The target was a phosphopantetheine-binding protein from Paenibacillus sp. FSL R7-269.

Target sequence, possibly a single domain: LSQMQSRYEGAGNETEEKLAEIWSRLLGIEQIGIHDDFFELGGHSLKAAQLVSQVRKVLGADIKVKEVFEHSTIHQLSGWISGLERKDDTGTGLSPAPYQPYYTA

Starting nanobody binder, numbered sequentially along the chain: QVQLQESGGGLVQPGGSLRLSCAASGSISDILRTGWYRQPPGKQREWVATISSGGTTNYADSVKGRFAISRDNAKNTVYLQMNDLKPEDTAVYYCNAWDYISKSWGQGTQVTVSS

A model of the two together, with the target as the first chain:
């Protein structure tokens, strides 16, 4: 089957796991790969606003709808959120925990 | 409203290359994402590639490594460089642009890959 979707790749860290759970709930899709595109899976501006609210609630990250359009896969959005943690060392915003990621084995 | 005009389609042999253009006009400052889609004969429109206003690109697996999306901000134009074309790439190619509220579509340009 020639499919136009990205190959499945599961979450590689806690942020990606939580994003996959949020996306699954909002989009009604049980298995979402980290390279699947939010807007190609049925997302739109209203669902992007809901995603922003859930990211704040679940991850403590304050992102905007614009960033969902800019970083429209789980992998990309996770990388953006990690970048906010580094920016918090130089300005206002969410402060990351000390360098101790939860999913390193 | 954003207006989009595609160009660059045509007839090409397998293995050949084409570059499609999507020129945007009107309310272009609100564009957050521009994409290319295609509709093969007798099939539904399918996604090909996207580029965000910040330059992040994503591709469908079927075109990854062969197609490249890019943007020229001075010309308000998004390009799709298509290399190593195959008969399966035959389709009408459309661009779209997303803003916060809606998306706008171009009229399409025909690409035919045939010997």
């Amino acid at each position: 089957l020639s499919q136009m979707q990205s190959r499945y790749e599961g979450a590689g860290n806690e942020t990606e796991e939580k994003l996959a759970e949020i996306w699954s709930r909002l989009l009604g899709i049980e298995q979402i790969g980290i390279h699947d595109d939010f807007f190609e899976l049925g997302g739109h501006s209203l669902k992007a606003a809901q995603l922003v609210s859930q990211v704040r609630k679940v991850l403590g990250a304050d992102i905007k709808v614009k960033e969902v359009f800019e970083h429209s896969t789980i992998h990309q959005l996770s990388g953006w959120i990690s970048g906010l943690e580094r920016k918090d060392d130089t300005g206002t915003g969410l402060s990351p925990a000390p360098y101790q990621p939860y999913y390193t084995a | 409203q954003v207006q989009l005009q595609e160009s660059g389609g045509g007839l090409v042999q397998p293995g050949g290359s084409l570059r499609l253009s999507c020129a945007a006009s009107g309310s272009i400052s609100d564009i957050l994402r521009t994409g290319w889609y295609r509709q093969p004969p007798g099939k539904q429109r399918e996604w090909v590639a996207t580029i965000s206003s910040g330059g992040t690109t994503n591709y469908a697996d079927s075109v990854k490594g062969r197609f490249a999306i890019s943007r020229d901000n001075a010309k308000n134009t998004v390009y799709l460089q298509m290399n190593d074309l195959k008969p399966e790439d035959t389709a009408v190619y459309y661009c779209n642009a997303w803003d916060y509220i809606s998306k706008s579509w171009g009229q399409g340009t025909q690409v035919t890959v045939s010997s």

All structures and effects on binding described here were predicted by a model, and none was measured in a laboratory.

The first candidate carried Y100K in the binder's CDR3 loop, where Tyr100 rested against target Val65 and hydrogen-bonded through its backbone to target Ser45. The variant showed far poorer predicted binding than the starting design. The model could no longer place the binder reliably, suggesting that a flexible, charged lysine was a poor stand-in for a ring beside nonpolar Val65.

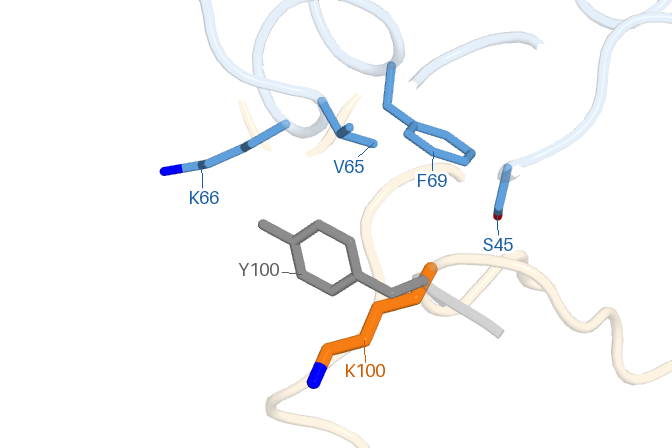
Y100K overlaid on the earlier pose, with the old side chain in gray, the new one in orange, and target Ser45, Val65, Lys66 and Phe69 in blue. Only one of the repeated predictions is pictured each time, with dashes for its possible hydrogen bonds; only those that persist from model to model count as bonds in the text.

N58R, in CDR2, replaced an asparagine that hydrogen-bonded to target Gln76. Modelled binding after this substitution was much weaker, so the starting design remained the running best. No convincing complex emerged, perhaps because arginine was too long for the space.

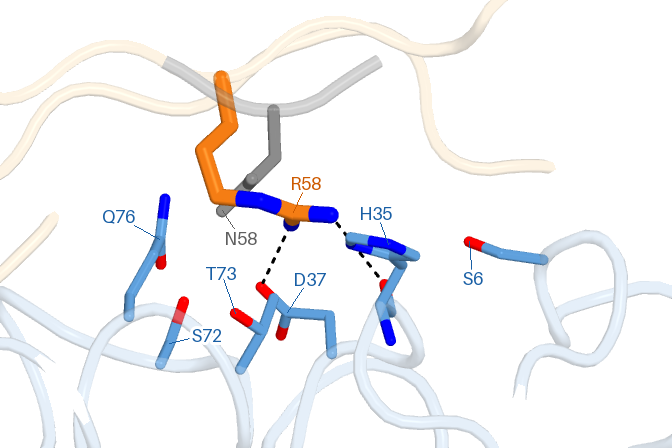
N58R with target Ser6, His35, Asp37, Ser72, Thr73 and Gln76.

Next came T56N, at a CDR2 threonine that only grazed target Glu70 and Gln76. Binding to the target rose, per the model, and T56N was carried forward. The binder shifted, and its Asn56 hydrogen-bonded to target His71 and the backbone of Glu70. The amide probably reached a partner that threonine's shorter side chain could not.

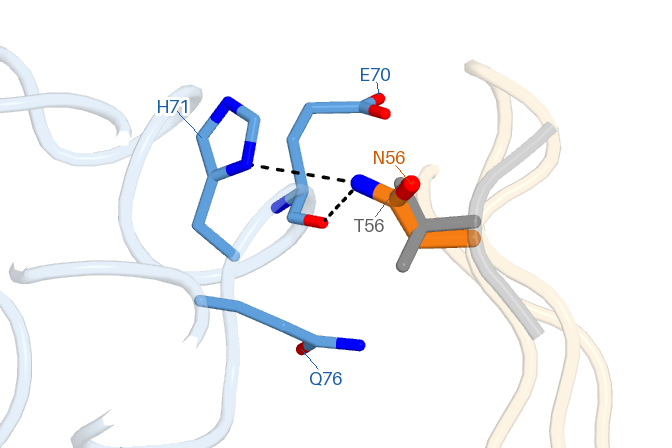
T56N with target Glu70, His71 and Gln76.

R33K+N56S changed that new asparagine together with CDR1's Arg33, which formed salt bridges to target Asp37 and Glu40, lay against Phe39 and hydrogen-bonded to Ser72. The pair was predicted to make the binder far inferior to the running best. No dependable pose remained. Lysine keeps the charge but lacks arginine's flat, hydrogen-bonding guanidinium group, a plausible cost, although the substitution at 56 may have shared the blame.

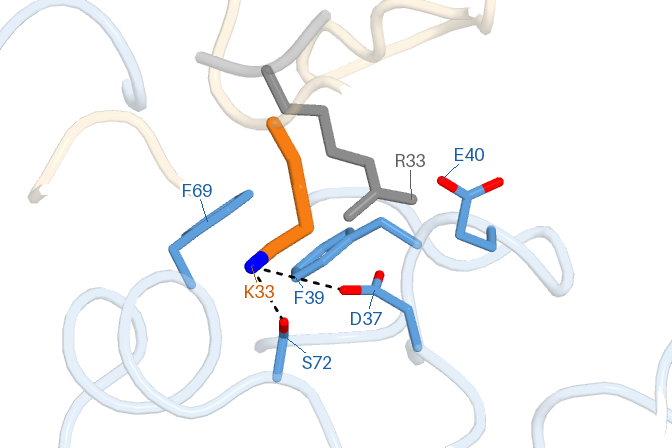
R33K with target Asp37, Phe39, Glu40, Phe69 and Ser72.

L32S altered the neighboring CDR1 leucine, which nestled against target Phe69. This variant's computed grip was much looser than before, and its placement on the target became uncertain. A small, polar serine likely could not supply the hydrophobic surface that suits a phenylalanine ring.

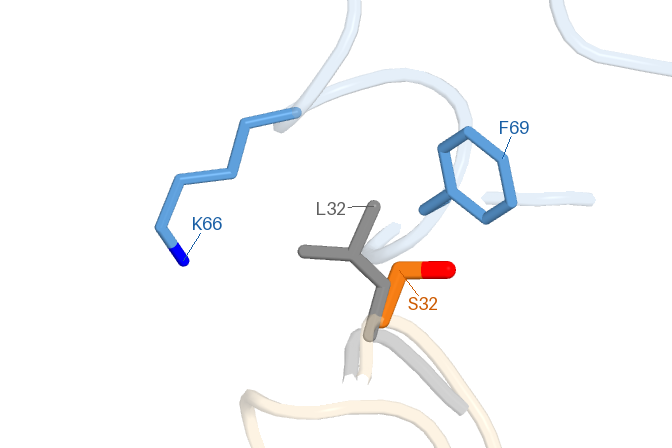
L32S overlaid on the earlier pose, with target Lys66 and Phe69.

S53Y put a tyrosine in place of a CDR2 serine that hydrogen-bonded to target Glu70. The variant showed essentially unchanged predicted binding and was not kept. Tyr53 only brushed Glu70, but the pose moved and binder Asn56 gained a hydrogen bond to that glutamate, which may have offset the loss.

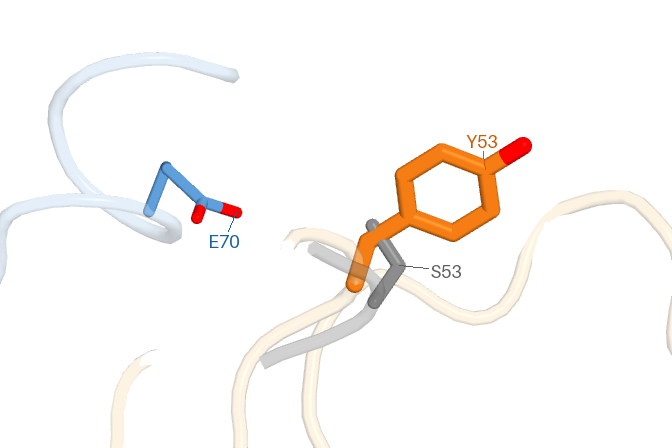
S53Y beside target Glu70, with the old binder overlaid on the new pose.

Y59G removed a CDR2 side chain that made only glancing contact with target Ser6. Predicted binding after Y59G was stronger, and it joined T56N in the running best. Gly59 had no lasting contact of its own, but the binder resettled. Its Trp47 met target Asp37, its Thr57 backbone hydrogen-bonded to target Gln76, and its Asn58 traded a bond with Gln76 for one with the backbone of target His35. Losing the ring, or gaining glycine's flexibility, may have let these residues fit better.

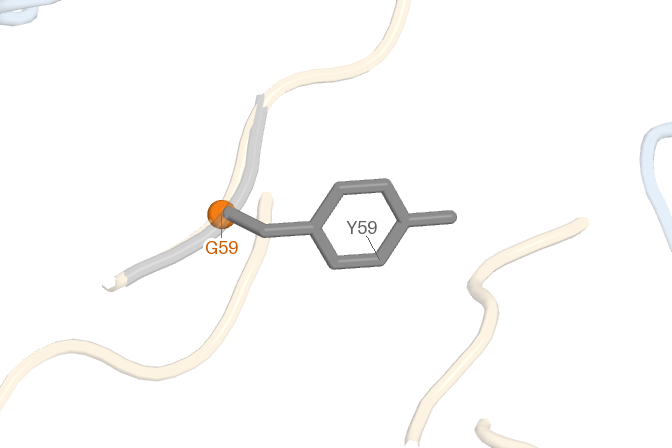
Y59G, with the old binder overlaid on the new pose and no target residue near enough to draw.

S53L+Y100S replaced both the serine bonded to target Glu70 and the tyrosine touching target Val65 and Ser45. Binding dropped, according to the model. In a shifted pose, binder Leu53 lost the Glu70 bond and leaned on target Thr104, while binder Asn56 gained a bond to Glu70. Ser100 kept the backbone bond to Ser45 but lost touch with Val65. This candidate alone could not show which substitution was responsible.

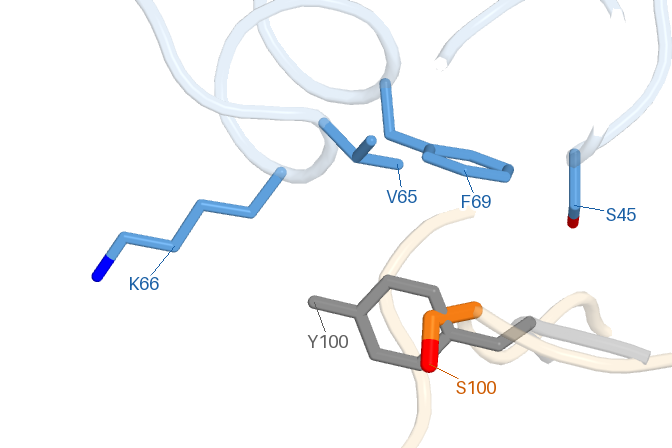
Y100S from the paired substitution, with target Ser45, Val65, Lys66 and Phe69.

Y100S was then made by itself, removing the ring that lay on target Val65. In terms of expected binding, it left the binder inferior to the running best. The backbone bond to target Ser45 survived again, pointing to lost nonpolar packing as the cost. That fit the lysine result too, and meant S53L was not needed to produce a decline.

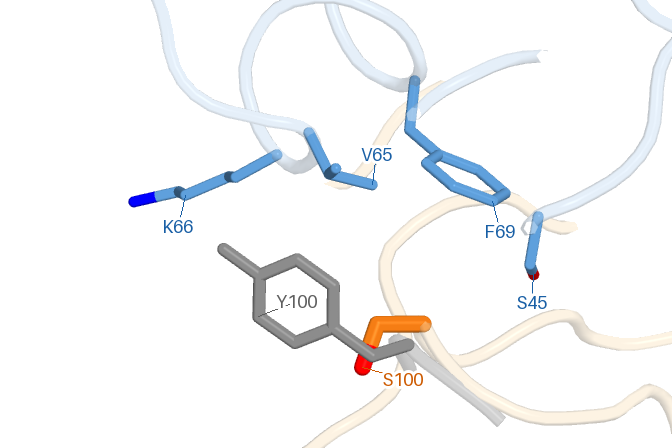
Y100S alone, with target Ser45, Val65, Lys66 and Phe69.

G55D added an acidic side chain at a CDR2 glycine that scarcely reached target Glu70. The variant's modelled grip was looser than before. Asp55 found no stable partner, so the contacts explained little. Repulsion from Glu70 or strain in a turn suited to glycine were both possible.

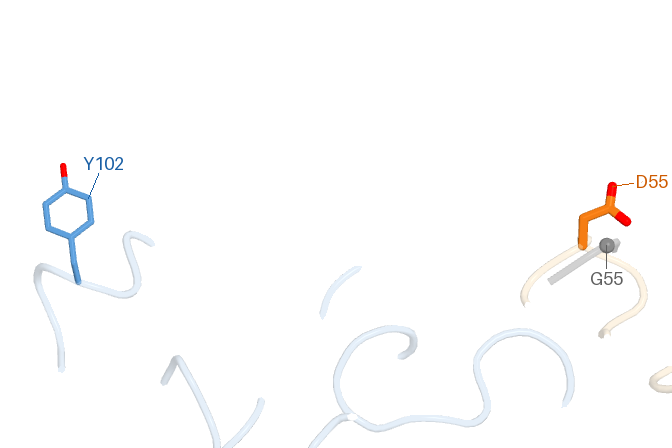
G55D with target Tyr102.

N56S, this time alone, shortened the residue bonded to target His71 and the Glu70 backbone. The variant showed poorer predicted binding. Serine held on to the Glu70 backbone but lost His71, supporting the idea that asparagine's reach to the histidine mattered.

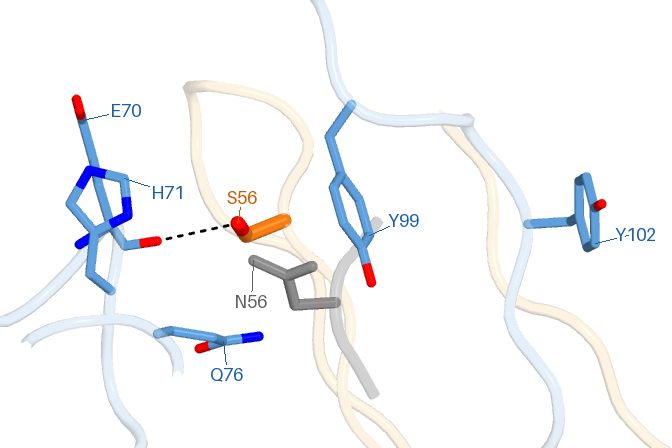
N56S with target Glu70, His71, Gln76, Tyr99 and Tyr102.

N58Q lengthened binder Asn58, which by now hydrogen-bonded to the backbone of target His35 and sat against Thr73. Computed binding after N58Q was far weaker. Gln58 kept the Thr73 contact but lost the His35 bond. As the pose moved, binder Thr57 also let go of target Gln76, although binder Trp98 picked up target His44. As with arginine, extra length seemed to disturb a close fit, even with the amide preserved.

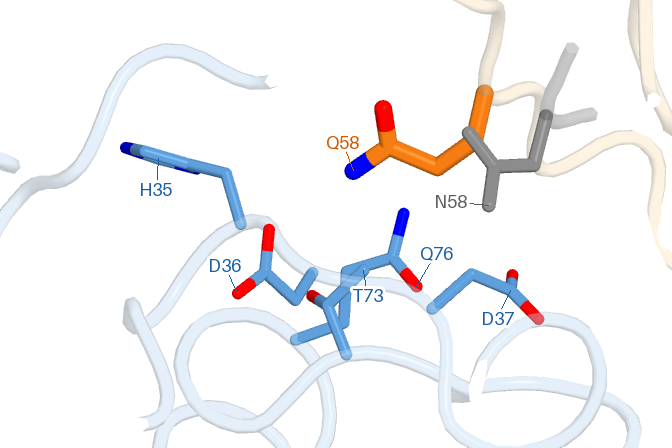
N58Q with target His35, Asp36, Asp37, Thr73 and Gln76.

N56T restored the original threonine in place of the asparagine bridging target Glu70 and His71. Binding fell, per the model. Like serine, threonine bonded to the Glu70 backbone but missed His71, again the likely cost. Binder Thr57 also lost its bond to target Gln76, and binder Asn58 switched from target His35 to Ser72 and Gln76.

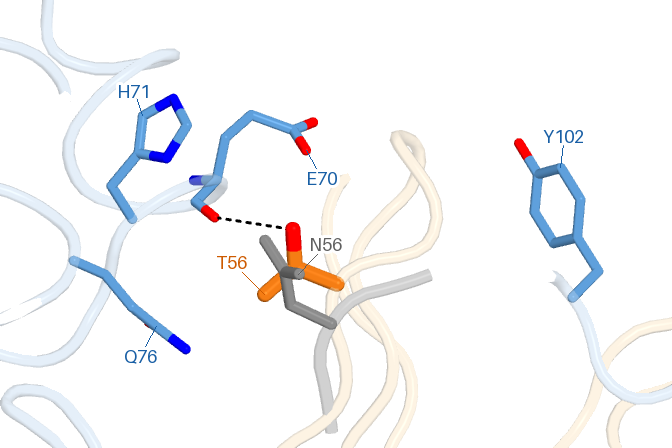
N56T with target Glu70, His71, Gln76 and Tyr102.

L32I exchanged the leucine on target Phe69 for its isomer. The prediction put this binder on par with the running best, which stayed as it was. In an adjusted pose, Ile32 touched target Phe69 and Glu70, and binder Tyr100 also reached Phe69. Set beside the serine result, this suggested that hydrophobic bulk mattered more here than exact branching.

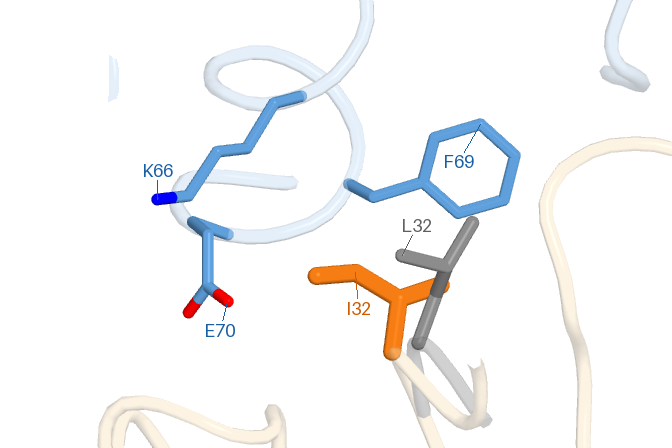
L32I with target Lys66, Phe69 and Glu70.

N58D+D99V changed the asparagine contacting target His35 and Thr73, along with a CDR3 aspartate that skimmed target Ser45 and Phe69. The variant's predicted grip was far looser than before, with no trustworthy pose to inspect. Asp58 might have been repelled by target Asp36 and Asp37, and it lacks asparagine's hydrogen-bond donor, but neither substitution was tested alone.

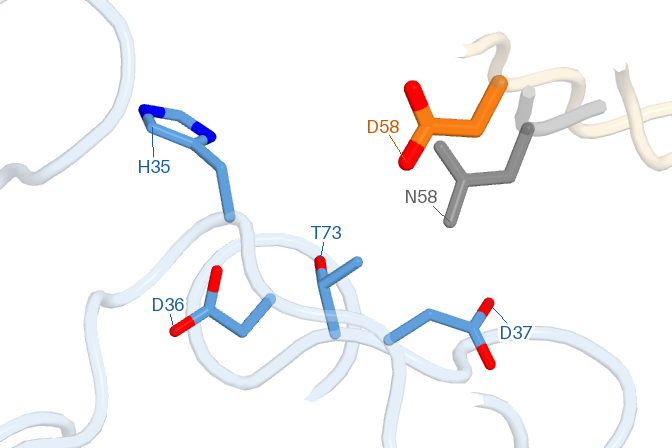
N58D with target His35, Asp36, Asp37 and Thr73.

T34L+I101D replaced CDR1's Thr34, which had no persistent target contact, and CDR3's Ile101, which lightly touched target Ser45. The variant showed better predicted binding and became the running best. Asp101 hydrogen-bonded to Ser45 through both backbone and side chain, while Leu34 made no regular contact. The pose also shifted, bringing binder Leu32 onto target Lys66 and binder Trp98 onto target His44. A carboxylate suits a serine hydroxyl better than isoleucine does, but Leu34 could have helped indirectly, so the credit belonged to the pair.

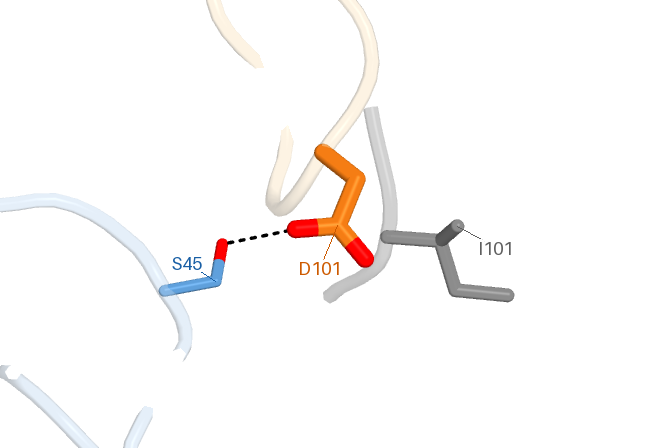
I101D with target Ser45.

The best design overall carried T34L+T56N+Y59G+I101D. It had a confidently modelled interface and was predicted to bind far better than the starting nanobody.

Final sequence: QVQLQESGGGLVQPGGSLRLSCAASGSISDILRLGWYRQPPGKQREWVATISSGGNTNGADSVKGRFAISRDNAKNTVYLQMNDLKPEDTAVYYCNAWDYDSKSWGQGTQVTVSS

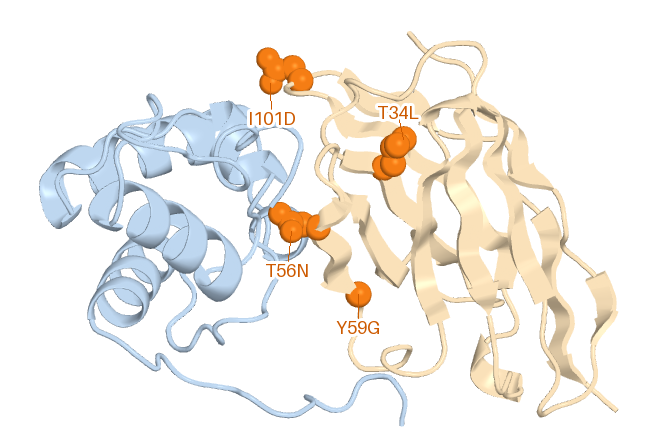
The whole final complex, with the target in pale blue, the binder in pale orange and the side chains that differ from the start as orange spheres.

For this target, the predictions favored nonpolar contacts combined with closely fitted polar ones. The nonpolar part called for leucine or isoleucine at binder position 32 against target Phe69 and tyrosine at 100 against target Val65, with binder Trp98 covering target Phe39, His44 and Phe69. The binder's Arg33, Tyr37 and Trp47 engaged the target's acidic Asp37 and Glu40 patch, although neither they nor Trp98 were varied individually.

In CDR2, binder residues 52 to 54 hydrogen-bonded to target Glu70, with position 53 tolerating tyrosine. The model preferred asparagine at 56 to reach target His71, asparagine at 58 to meet the backbone of target His35, and glycine at 55 and 59. It also favored aspartate at 101, facing target Ser45, when paired with leucine at 34.

The predictions argued against serine at 32, lysine or serine at 100, aspartate at 55, shorter side chains at 56 and longer ones at 58, as well as the R33K+N56S and N58D+D99V pairs. At positions 56 and 58, polarity alone was not enough, and the side chain's length appeared to matter as well.